Student: The target is the C_GCAxxG_C_C family protein from Lachnospiraceae, and the binder is a 64-residue minibinder.
Target sequence: MKQSLEEKQTLAMEGLATGKNCGQLVLLAYQEELNLPEELLLSLSAGLIEGLGTLEGTCGALIGANLVLAMKNKGNPMVQVEAAHLFQDFVERCGASICKDLRGIGKEKPLCSCEDCIKEAIALLY
Starting binder, our first template: SKSEILEILLAAIEAFDKIIEALKAAKKYNKKNKGLKEAYDKIIRDARYLKNFIRYIYRQIKSQ

The predicted pose of the binder on its target:
């Protein structure tokens, strides 16, 4: 049996304490399905920290989710539909797609914490 | 193995092309919502950046 949604989300929260970025945590939550070496997953997603390092970029969890989608099923004929839904659903659940907007930079409070963004991205891939 | 990894990276690059197409189409269908236009433009840009990075990793592994 594959890991439950809650198990994947718990693993991601445990990994957060180890200094991994949001995109890395989303990829690692799906490592068993991807069947790829951890080192490769970490390398591919190393730049997904804090809006691709600028806060102005797309949420690392969302981009990481797109990377999971791209790698999960080679030749997936539904990837286009899934990608469009993933973006729409993420923005609907989390309130935005851009790192600084989600974190509330320049505003009084966040729209979606980093923890919640990771959890939602994992849920949308489930 | 090296050849299995390279195959997966190529497939991921092709999938990213399709993902970018889908995001462009979704942007078009949502053109009435100007806030989403910027969000779509940024994720399309960022997806292209990641695609190019995957290609860079591919070339590094292949050249070894």
């Amino acid at each position: 049996m594959k890991q439950s949604l809650e198990e994947k989300q718990t693993l991601a929260m445990e990994g957060l304490a180890t200094g991994k970025n949001c995109g890395q945590l989303v990829l690692l939550a799906y490592q068993e399905e991807l069947n790829l070496p951890e080192e490769l997953l970490l390398s591919l997603s190393a730049g997904l920290i804090e809006g691709l390092g600028t806060l102005e970029g797309t949420c690392g969890a969302l981009i990481g989710a797109n990377l999971v989608l791209a790698m999960k099923n080679k030749g997936n004929p539904m990837v286009q539909v899934e990608a469009a839904h993933l973006f729409q659903d993420f923005v609907e659940r989390c309130g935005a797609s851009i790192c600084k907007d989600l974190r509330g930079i320049g505003k009084e409070k966040p729209l979606c914490s980093c923890e919640d963004c990771i959890k939602e991205a994992i849920a949308l891939l489930y | 193995s090296k050849s299995e990894i390279l195959e997966i990276l190529l497939a991921a690059i092709e999938a990213f092309d399709k993902i970018i197409e889908a995001l462009k189409a979704a942007k078009k269908y949502n053109k009435k919502n100007k806030g989403l236009k910027e969000a779509y433009d940024k994720i399309i840009r960022d997806a292209r950046y990641l695609k190019n990075f995957i290609r860079y990793i591919y070339r590094q592994i292949k050249s070894q």
Tutor: Every structure and every outcome we discuss is computed by a structure prediction model; no assay has measured any of this binding.

Student: The first variant has two substitutions in the binder's helix 1: alanine in place of Ile5 and valine in place of Ile19. Would you keep it or drop it?
Tutor: Drop it; predicted binding suffers badly. In the template, the binder's Ile19 packs against the target's Val79 and Ala83, while Ile5 only grazes Leu40. The variant gets no reliable placement on the target, so there are no new contacts to read. Both substitutions trim nonpolar side chains, which may weaken the greasy contact, but the two can't be separated. The template stays as it was.

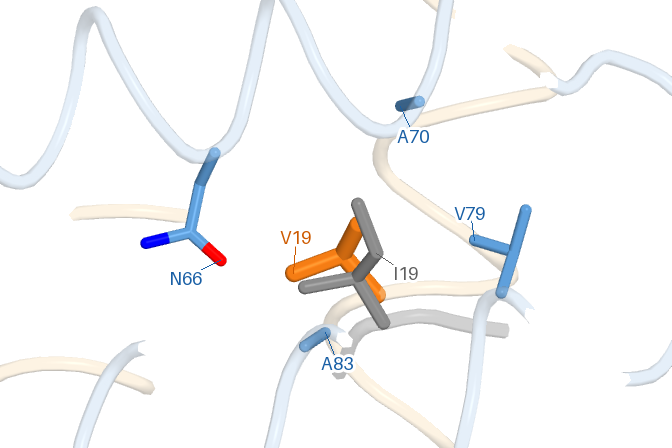
Valine in place of the binder's Ile19, near the target's Asn66, Ala70, Val79 and Ala83; old side chain gray, new one orange, target residues blue. Dashes in these pictures mark polar contacts in a single prediction; only those that persist from model to model count as bonds in the text.

Student: Next, in helix 2, phenylalanine in place of Tyr40 and serine in place of Asp46. Is this variant predicted to strengthen or weaken binding?
Tutor: To weaken it, by a wide margin. The template's Tyr40 packs on the target's Phe87. Its Asp46 hydrogen-bonds to both the side chain and the backbone of the target's Thr58, and also touches Leu52 and Ile63. Again the model finds no placement it trusts. Serine is polar but shorter and uncharged, so it may not replace aspartate here, though Tyr40 changed too. Neither substitution is carried forward.

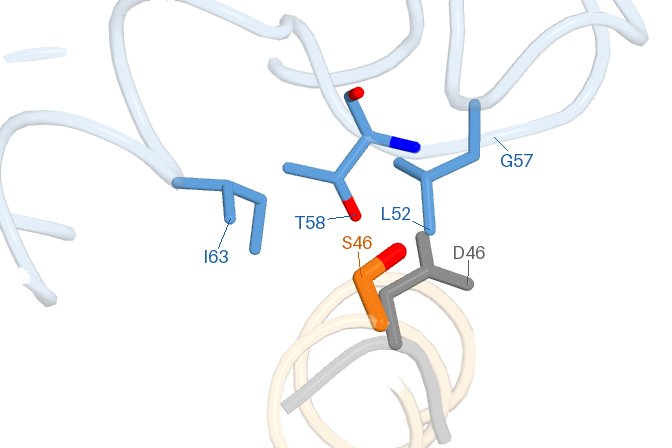
Serine in place of the binder's Asp46, laid onto the earlier design's pose, with the target's Leu52, Gly57, Thr58 and Ile63.

Student: My supervisor wants this one checked: tyrosine in place of Lys18 in helix 1, with histidine in place of Ile43 in helix 2. Is it a better binder than the template?
Tutor: Yes, it is predicted to be the better binder. Lys18 lies along the target's Val79 and Gln80; Tyr18 covers those and Pro77 as well. Ile43 sits among Thr58, Leu62, Ile63 and Phe87. His43 gives up Ile63 but gains a hydrogen bond with the target's Asn66. A plausible reading is that an aromatic ring suits the first spot and a polar ring the second, though the pair was tried together. Both substitutions enter the template.

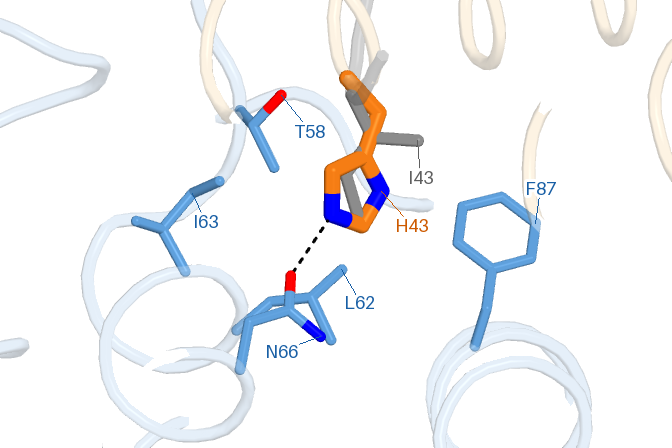
Histidine in place of the binder's Ile43, beside the target's Thr58, Leu62, Ile63, Asn66 and Phe87.

Student: Now glutamine in place of Ala47 and isoleucine in place of Leu50, both in helix 2. Keep or drop?
Tutor: Drop it; the predicted loss is large. Yet the new side chains look busy: Gln47 hydrogen-bonds with the target's Asn66, where Ala47 merely brushed Ile63, and Ile50 adds Leu48 and Ile63 to Leu50's contact with Leu67. Elsewhere, the binder's Leu36 loses Phe87, Ala12 loses Met71, and Lys42 loses its hydrogen bond to the backbone of Glu56. Those losses may matter, but the contacts don't settle it. The template is unchanged.

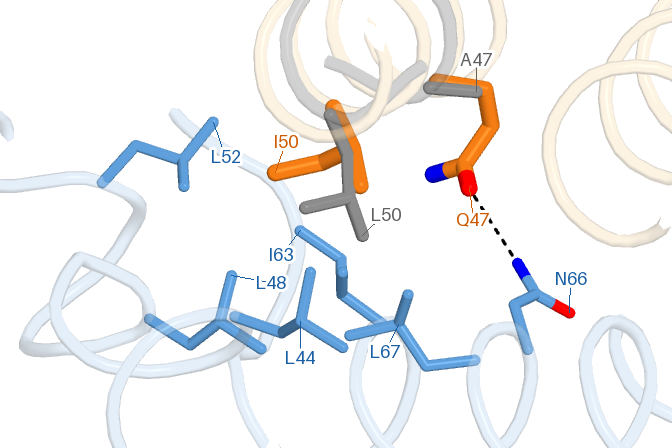
Isoleucine in place of the binder's Leu50 and glutamine in place of Ala47, with the target's Leu44, Leu48, Leu52, Ile63, Asn66 and Leu67.

Student: What about phenylalanine in place of Leu36 and aspartate in place of Tyr40, at the start of helix 2? Stronger or weaker?
Tutor: Much weaker, by prediction. Leu36 and Tyr40 both pack on the target's Phe87. Phe36 shifts to Val91 instead, and Asp40 holds no lasting contact. A charged side chain is a poor match for an aromatic surface, which may be part of the reason. Leu36 and Tyr40 both stay in the template.

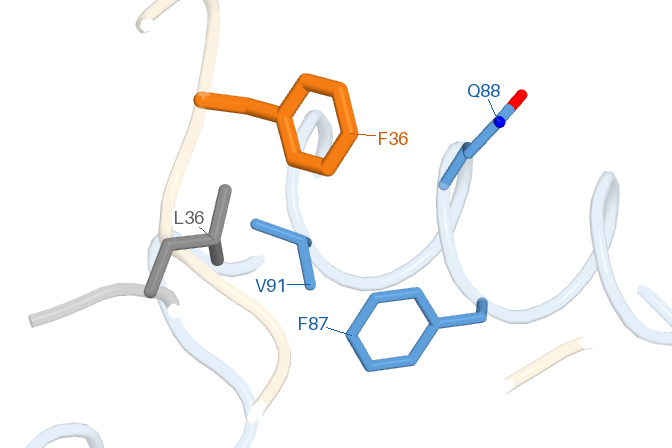
Phenylalanine in place of the binder's Leu36, with the old binder laid onto the new pose, near the target's Phe87, Gln88 and Val91.

Student: Another for my supervisor: alanine in place of Tyr29, late in helix 1, and threonine in place of Leu50 in helix 2. Does it beat the template?
Tutor: Yes, it is expected to bind better. Position 29 has no lasting contact with the target before or after. Thr50 keeps Leu50's contact with the target's Leu67 and adds Ile63, while the backbone of His43 gains a hydrogen bond to Thr58. The Ile63 contact can't be the whole story, since Ile50 made it too in a variant that fared poorly. Both substitutions join the template.

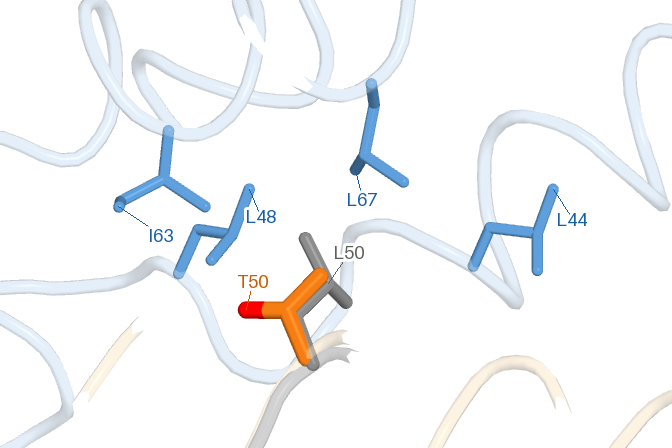
Threonine in place of the binder's Leu50, near the target's Leu44, Leu48, Ile63 and Leu67.

Student: Consider tryptophan in place of Ala12 in helix 1 and tyrosine in place of Lys42 in helix 2. Would you keep that variant?
Tutor: No, drop it; binding is predicted to suffer heavily. Trp12 touches far more than Ala12 did: the target's Leu36, Leu44, Leu67 and Met71 as well as Ala70, plus a hydrogen bond to the backbone of Leu67. But Lys42 had a salt bridge with Glu56 and a hydrogen bond to its backbone, and Tyr42 keeps only the packing on Ile98. Losing that charge pairing may outweigh the added bulk. The template keeps Ala12 and Lys42.

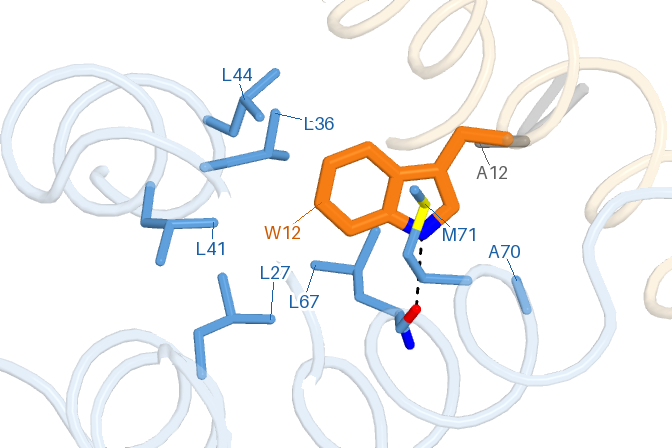
Tryptophan in place of the binder's Ala12, among the target's Leu27, Leu36, Leu41, Leu44, Leu67, Ala70 and Met71.

Student: Then asparagine in place of Ala11 and lysine in place of Phe16, both in helix 1. Does the model expect stronger or weaker binding?
Tutor: Weaker, and by a lot. Phe16 packs on the target's Asn66, Leu67 and Ala70; Lys16 keeps only Ala70. Asn11 brushes several residues around Lys74 and Gly75 without settling on any, where Ala11 packed on Lys74. Placing a charge where a nonpolar ring had been is a likely cost, though Asn11 may share the blame. Neither substitution is kept.

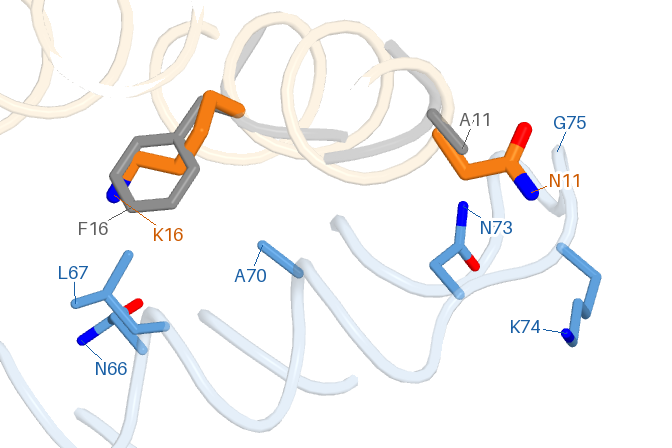
Lysine in place of the binder's Phe16 and asparagine in place of Ala11, with the target's Asn66, Leu67, Ala70, Asn73, Lys74 and Gly75.

Student: My supervisor also asks about leucine in place of Ile5 and tryptophan in place of Phe16, again in helix 1. Better than the template?
Tutor: No, it is predicted to be a poorer binder. Locally little is lost: Leu5 still packs on the target's Pro37, and Trp16 keeps all of Phe16's contacts and adds Ile63. Elsewhere, Ile8 loses Met71, and Lys42 loses its packing on Glu56 and its hydrogen bond to that residue's backbone. The larger ring may disturb its surroundings, but that is only a guess. The template stands.

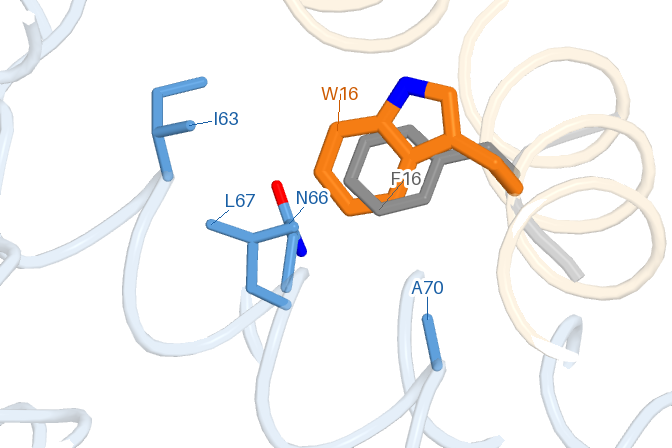
Tryptophan in place of the binder's Phe16, beside the target's Ile63, Asn66, Leu67 and Ala70.

Student: Leucine in place of Ala12 and tyrosine in place of Glu14, in helix 1: keep or drop?
Tutor: Drop it; predicted binding is worse. Leu12 adds the target's Leu67 and Met71 to Ala12's contact with Ala70. Tyr14 finds nothing lasting, where Glu14 had lightly touched Gly75. Meanwhile Ile5 loses Pro37, Ile8 loses Met71 and Ile19 loses Val79. The extra size may be pushing neighbors off their contacts, though which substitution is responsible is unclear. Ala12 and Glu14 remain.

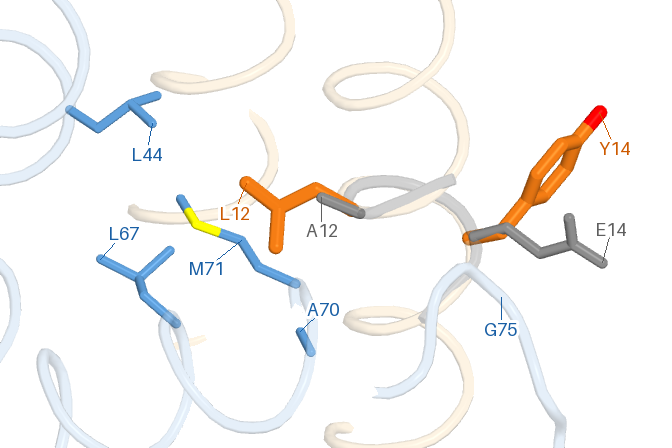
Leucine in place of the binder's Ala12 and tyrosine in place of Glu14, near the target's Leu44, Leu67, Ala70, Met71 and Gly75.

Student: And phenylalanine in place of Ile8 with valine in place of Phe16, also in helix 1? Stronger or weaker?
Tutor: Far weaker, according to the prediction. Phe8 holds the target's Leu36 but trades Met71 for Lys74. Val16 only grazes Ala70, losing Phe16's hold on Asn66 and Leu67. Valine is nonpolar but probably too small to fill Phe16's place. The template keeps Ile8 and Phe16.

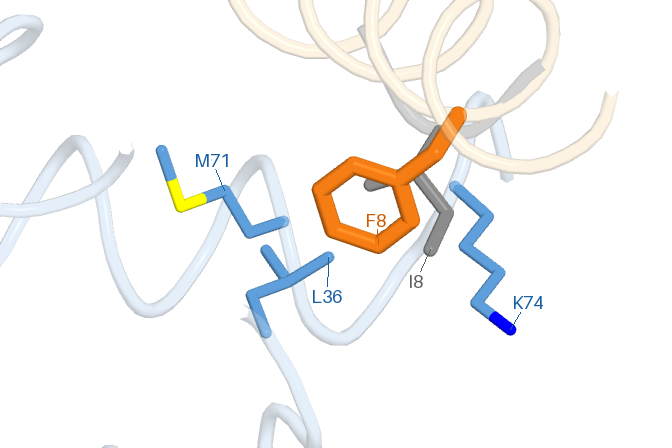
Phenylalanine in place of the binder's Ile8, with the target's Leu36, Met71 and Lys74.

Student: Next for my supervisor: serine in place of Tyr18 in helix 1, and leucine back in place of Thr50 in helix 2. Is that a better binder?
Tutor: No, a poorer one by prediction. Ser18 touches only the target's Gln80, while Tyr18 also covers Pro77 and Val79. Leu50 keeps Leu67 but lets go of Ile63. Serine lacks the ring's surface, a likely part of the loss, but both positions changed. Tyr18 and Thr50 stay.

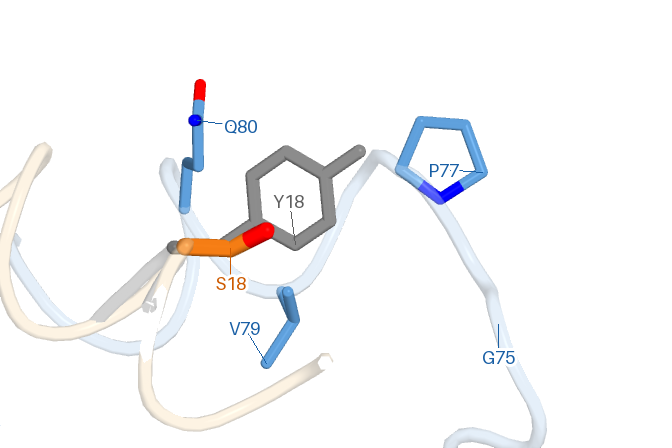
Serine in place of the binder's Tyr18, near the target's Gly75, Pro77, Val79 and Gln80.

Student: Threonine in place of Ile8 and glycine in place of Ala15, both in helix 1. Would you keep this variant?
Tutor: Keep it; binding is predicted to improve. The contacts don't say why. Thr8 packs on the same two target residues as Ile8, Leu36 and Met71, and Gly15 touches Ala70 and Val79 only lightly, where Ala15 packed on Ala70. Both substitutions are carried forward, with the credit undivided.

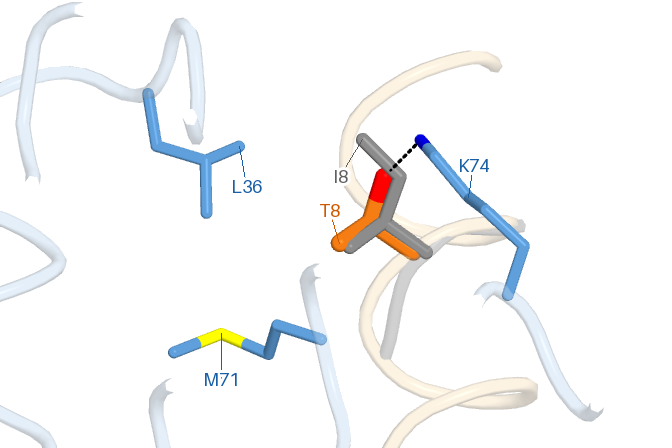
Threonine in place of the binder's Ile8, beside the target's Leu36, Met71 and Lys74.

Student: With that template, try leucine in place of Ala12 and glutamate in place of Tyr18, in helix 1. Is binding predicted to strengthen or weaken?
Tutor: To weaken. Glu18 still lies on the target's Val79 and Gln80 but loses Pro77. Leu12 packs more fully than Ala12, on Leu67, Ala70 and Met71, yet Thr8 loses Met71 and Ala22 loses Ala84. The binder's Glu38 also ends up close to the target's Glu56, and like charges repel. Any of these could contribute. The template is unchanged.

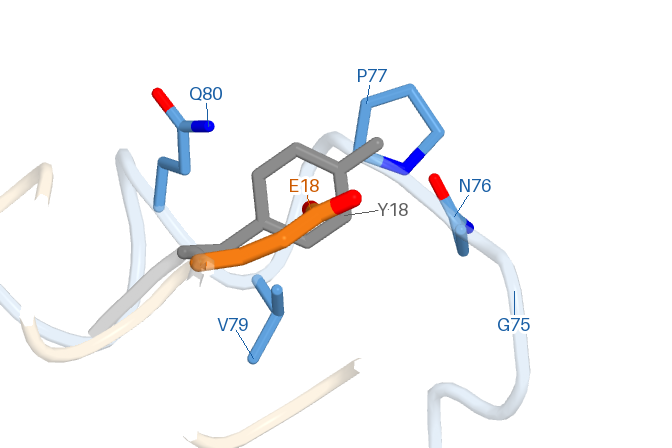
Glutamate in place of the binder's Tyr18, with the target's Gly75, Asn76, Pro77, Val79 and Gln80.

Student: My supervisor's next question is leucine in place of Ala11 in helix 1 and leucine in place of His43 in helix 2. Does it bind better than the template?
Tutor: No, it is predicted to bind less well. Leu11 packs on the target's Lys74 just as Ala11 does. Leu43 keeps Thr58 and Phe87 but loses Leu62 and the hydrogen bond with Asn66, which a nonpolar side chain cannot make. That lost bond is a reasonable suspect, not a proven one. Ala11 and His43 stay.

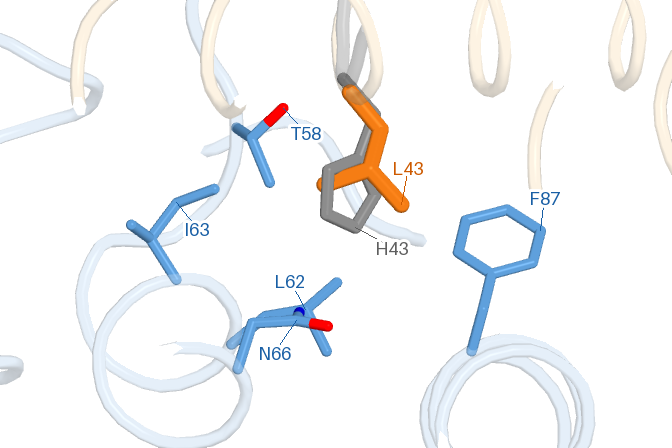
Leucine in place of the binder's His43, near the target's Thr58, Leu62, Ile63, Asn66 and Phe87.

Student: Proline in place of Ala12, mid-helix 1, and serine in place of His43: keep or drop?
Tutor: Drop it; the predicted damage is large. Ser43 touches only the target's Phe87, losing Thr58, Leu62 and the hydrogen bond with Asn66. Pro12 does pack on Met71, but proline tends to disrupt the middle of a helix, which may explain part of the damage. Ile5 and Thr8 lose contacts nearby, with Pro37 and Met71. Neither substitution is carried forward.

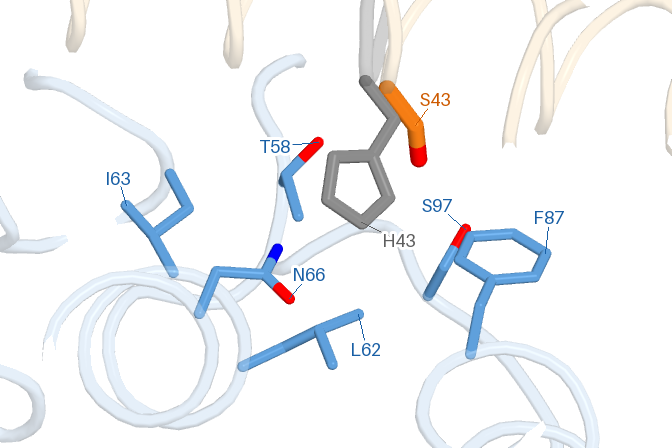
Serine in place of the binder's His43, with the target's Thr58, Leu62, Ile63, Asn66, Phe87 and Ser97.

Student: Glycine in place of Ala11 in helix 1, and arginine in place of Asp41 in helix 2. Stronger or weaker?
Tutor: Stronger, by prediction. Gly11 gives up Ala11's packing on the target's Lys74, but its backbone hydrogen-bonds with the backbone of Gly75. Tyr18 also gains Asn76, and Leu36 gains Phe87. Position 41 has no lasting contact either way. With no side chain, glycine may allow a closer approach, though Arg41's share is unknown. Both substitutions enter the template.

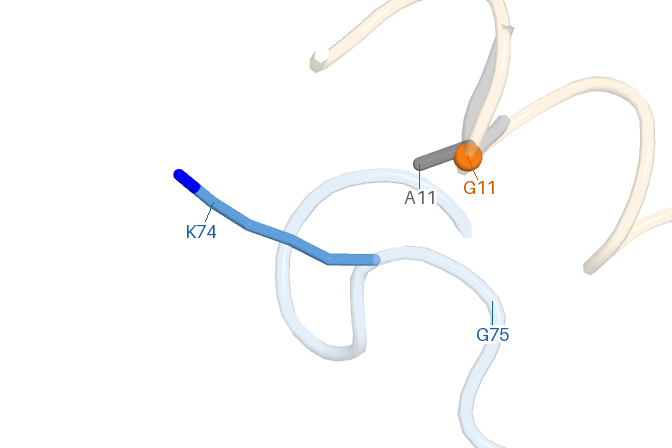
Glycine in place of the binder's Ala11, beside the target's Lys74 and Gly75.

Student: Which design is the overall best, then?
Tutor: That last variant, predicted to bind far better than the starting binder. It carries Thr8, Gly11, Gly15, Tyr18, Ala29, Arg41, His43 and Thr50.
Final binder sequence: SKSEILETLLGAIEGFDYIIEALKAAKKANKKNKGLKEAYRKHIRDARYTKNFIRYIYRQIKSQ

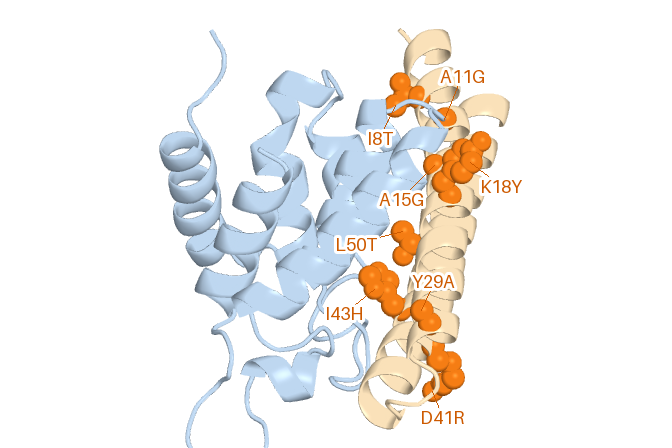
The whole final complex, target pale blue and binder pale orange, with the side chains that differ from the start as orange spheres.

Student: What does this target want from a binder?
Tutor: The predictions favor two helices with a different job at each position. On helix 1, Phe16 belongs over the target's Asn66, Leu67 and Ala70; lysine, valine and even tryptophan all came with losses. Position 18 favors tyrosine along Pro77, Val79 and Gln80, over serine or glutamate. Positions 11 and 12 favor small residues: glycine at 11, near Gly75, and alanine at 12, where leucine, tryptophan and proline all sat in weaker variants despite added contacts. Position 8 favors threonine over phenylalanine, for reasons the contacts don't show.

On helix 2, keep Lys42 to pair with the target's Glu56, and Asp46 to hydrogen-bond with Thr58. Position 43 favors histidine, which reaches Asn66, over leucine or serine. Position 50 favors threonine over leucine or isoleucine, again without a clear reason. Leu36 and Tyr40 suit the target's Phe87, and their replacements did poorly. Leu9, Phe53 and Ile57 line the target's Leu44 but were never varied, so their importance is only inferred.

Avoid putting charge on the nonpolar patches, removing the charged partners of Glu56 and Thr58, or adding bulk just to collect contacts. Since every variant changed two positions at once, each of these lessons is a leaning, not a proof.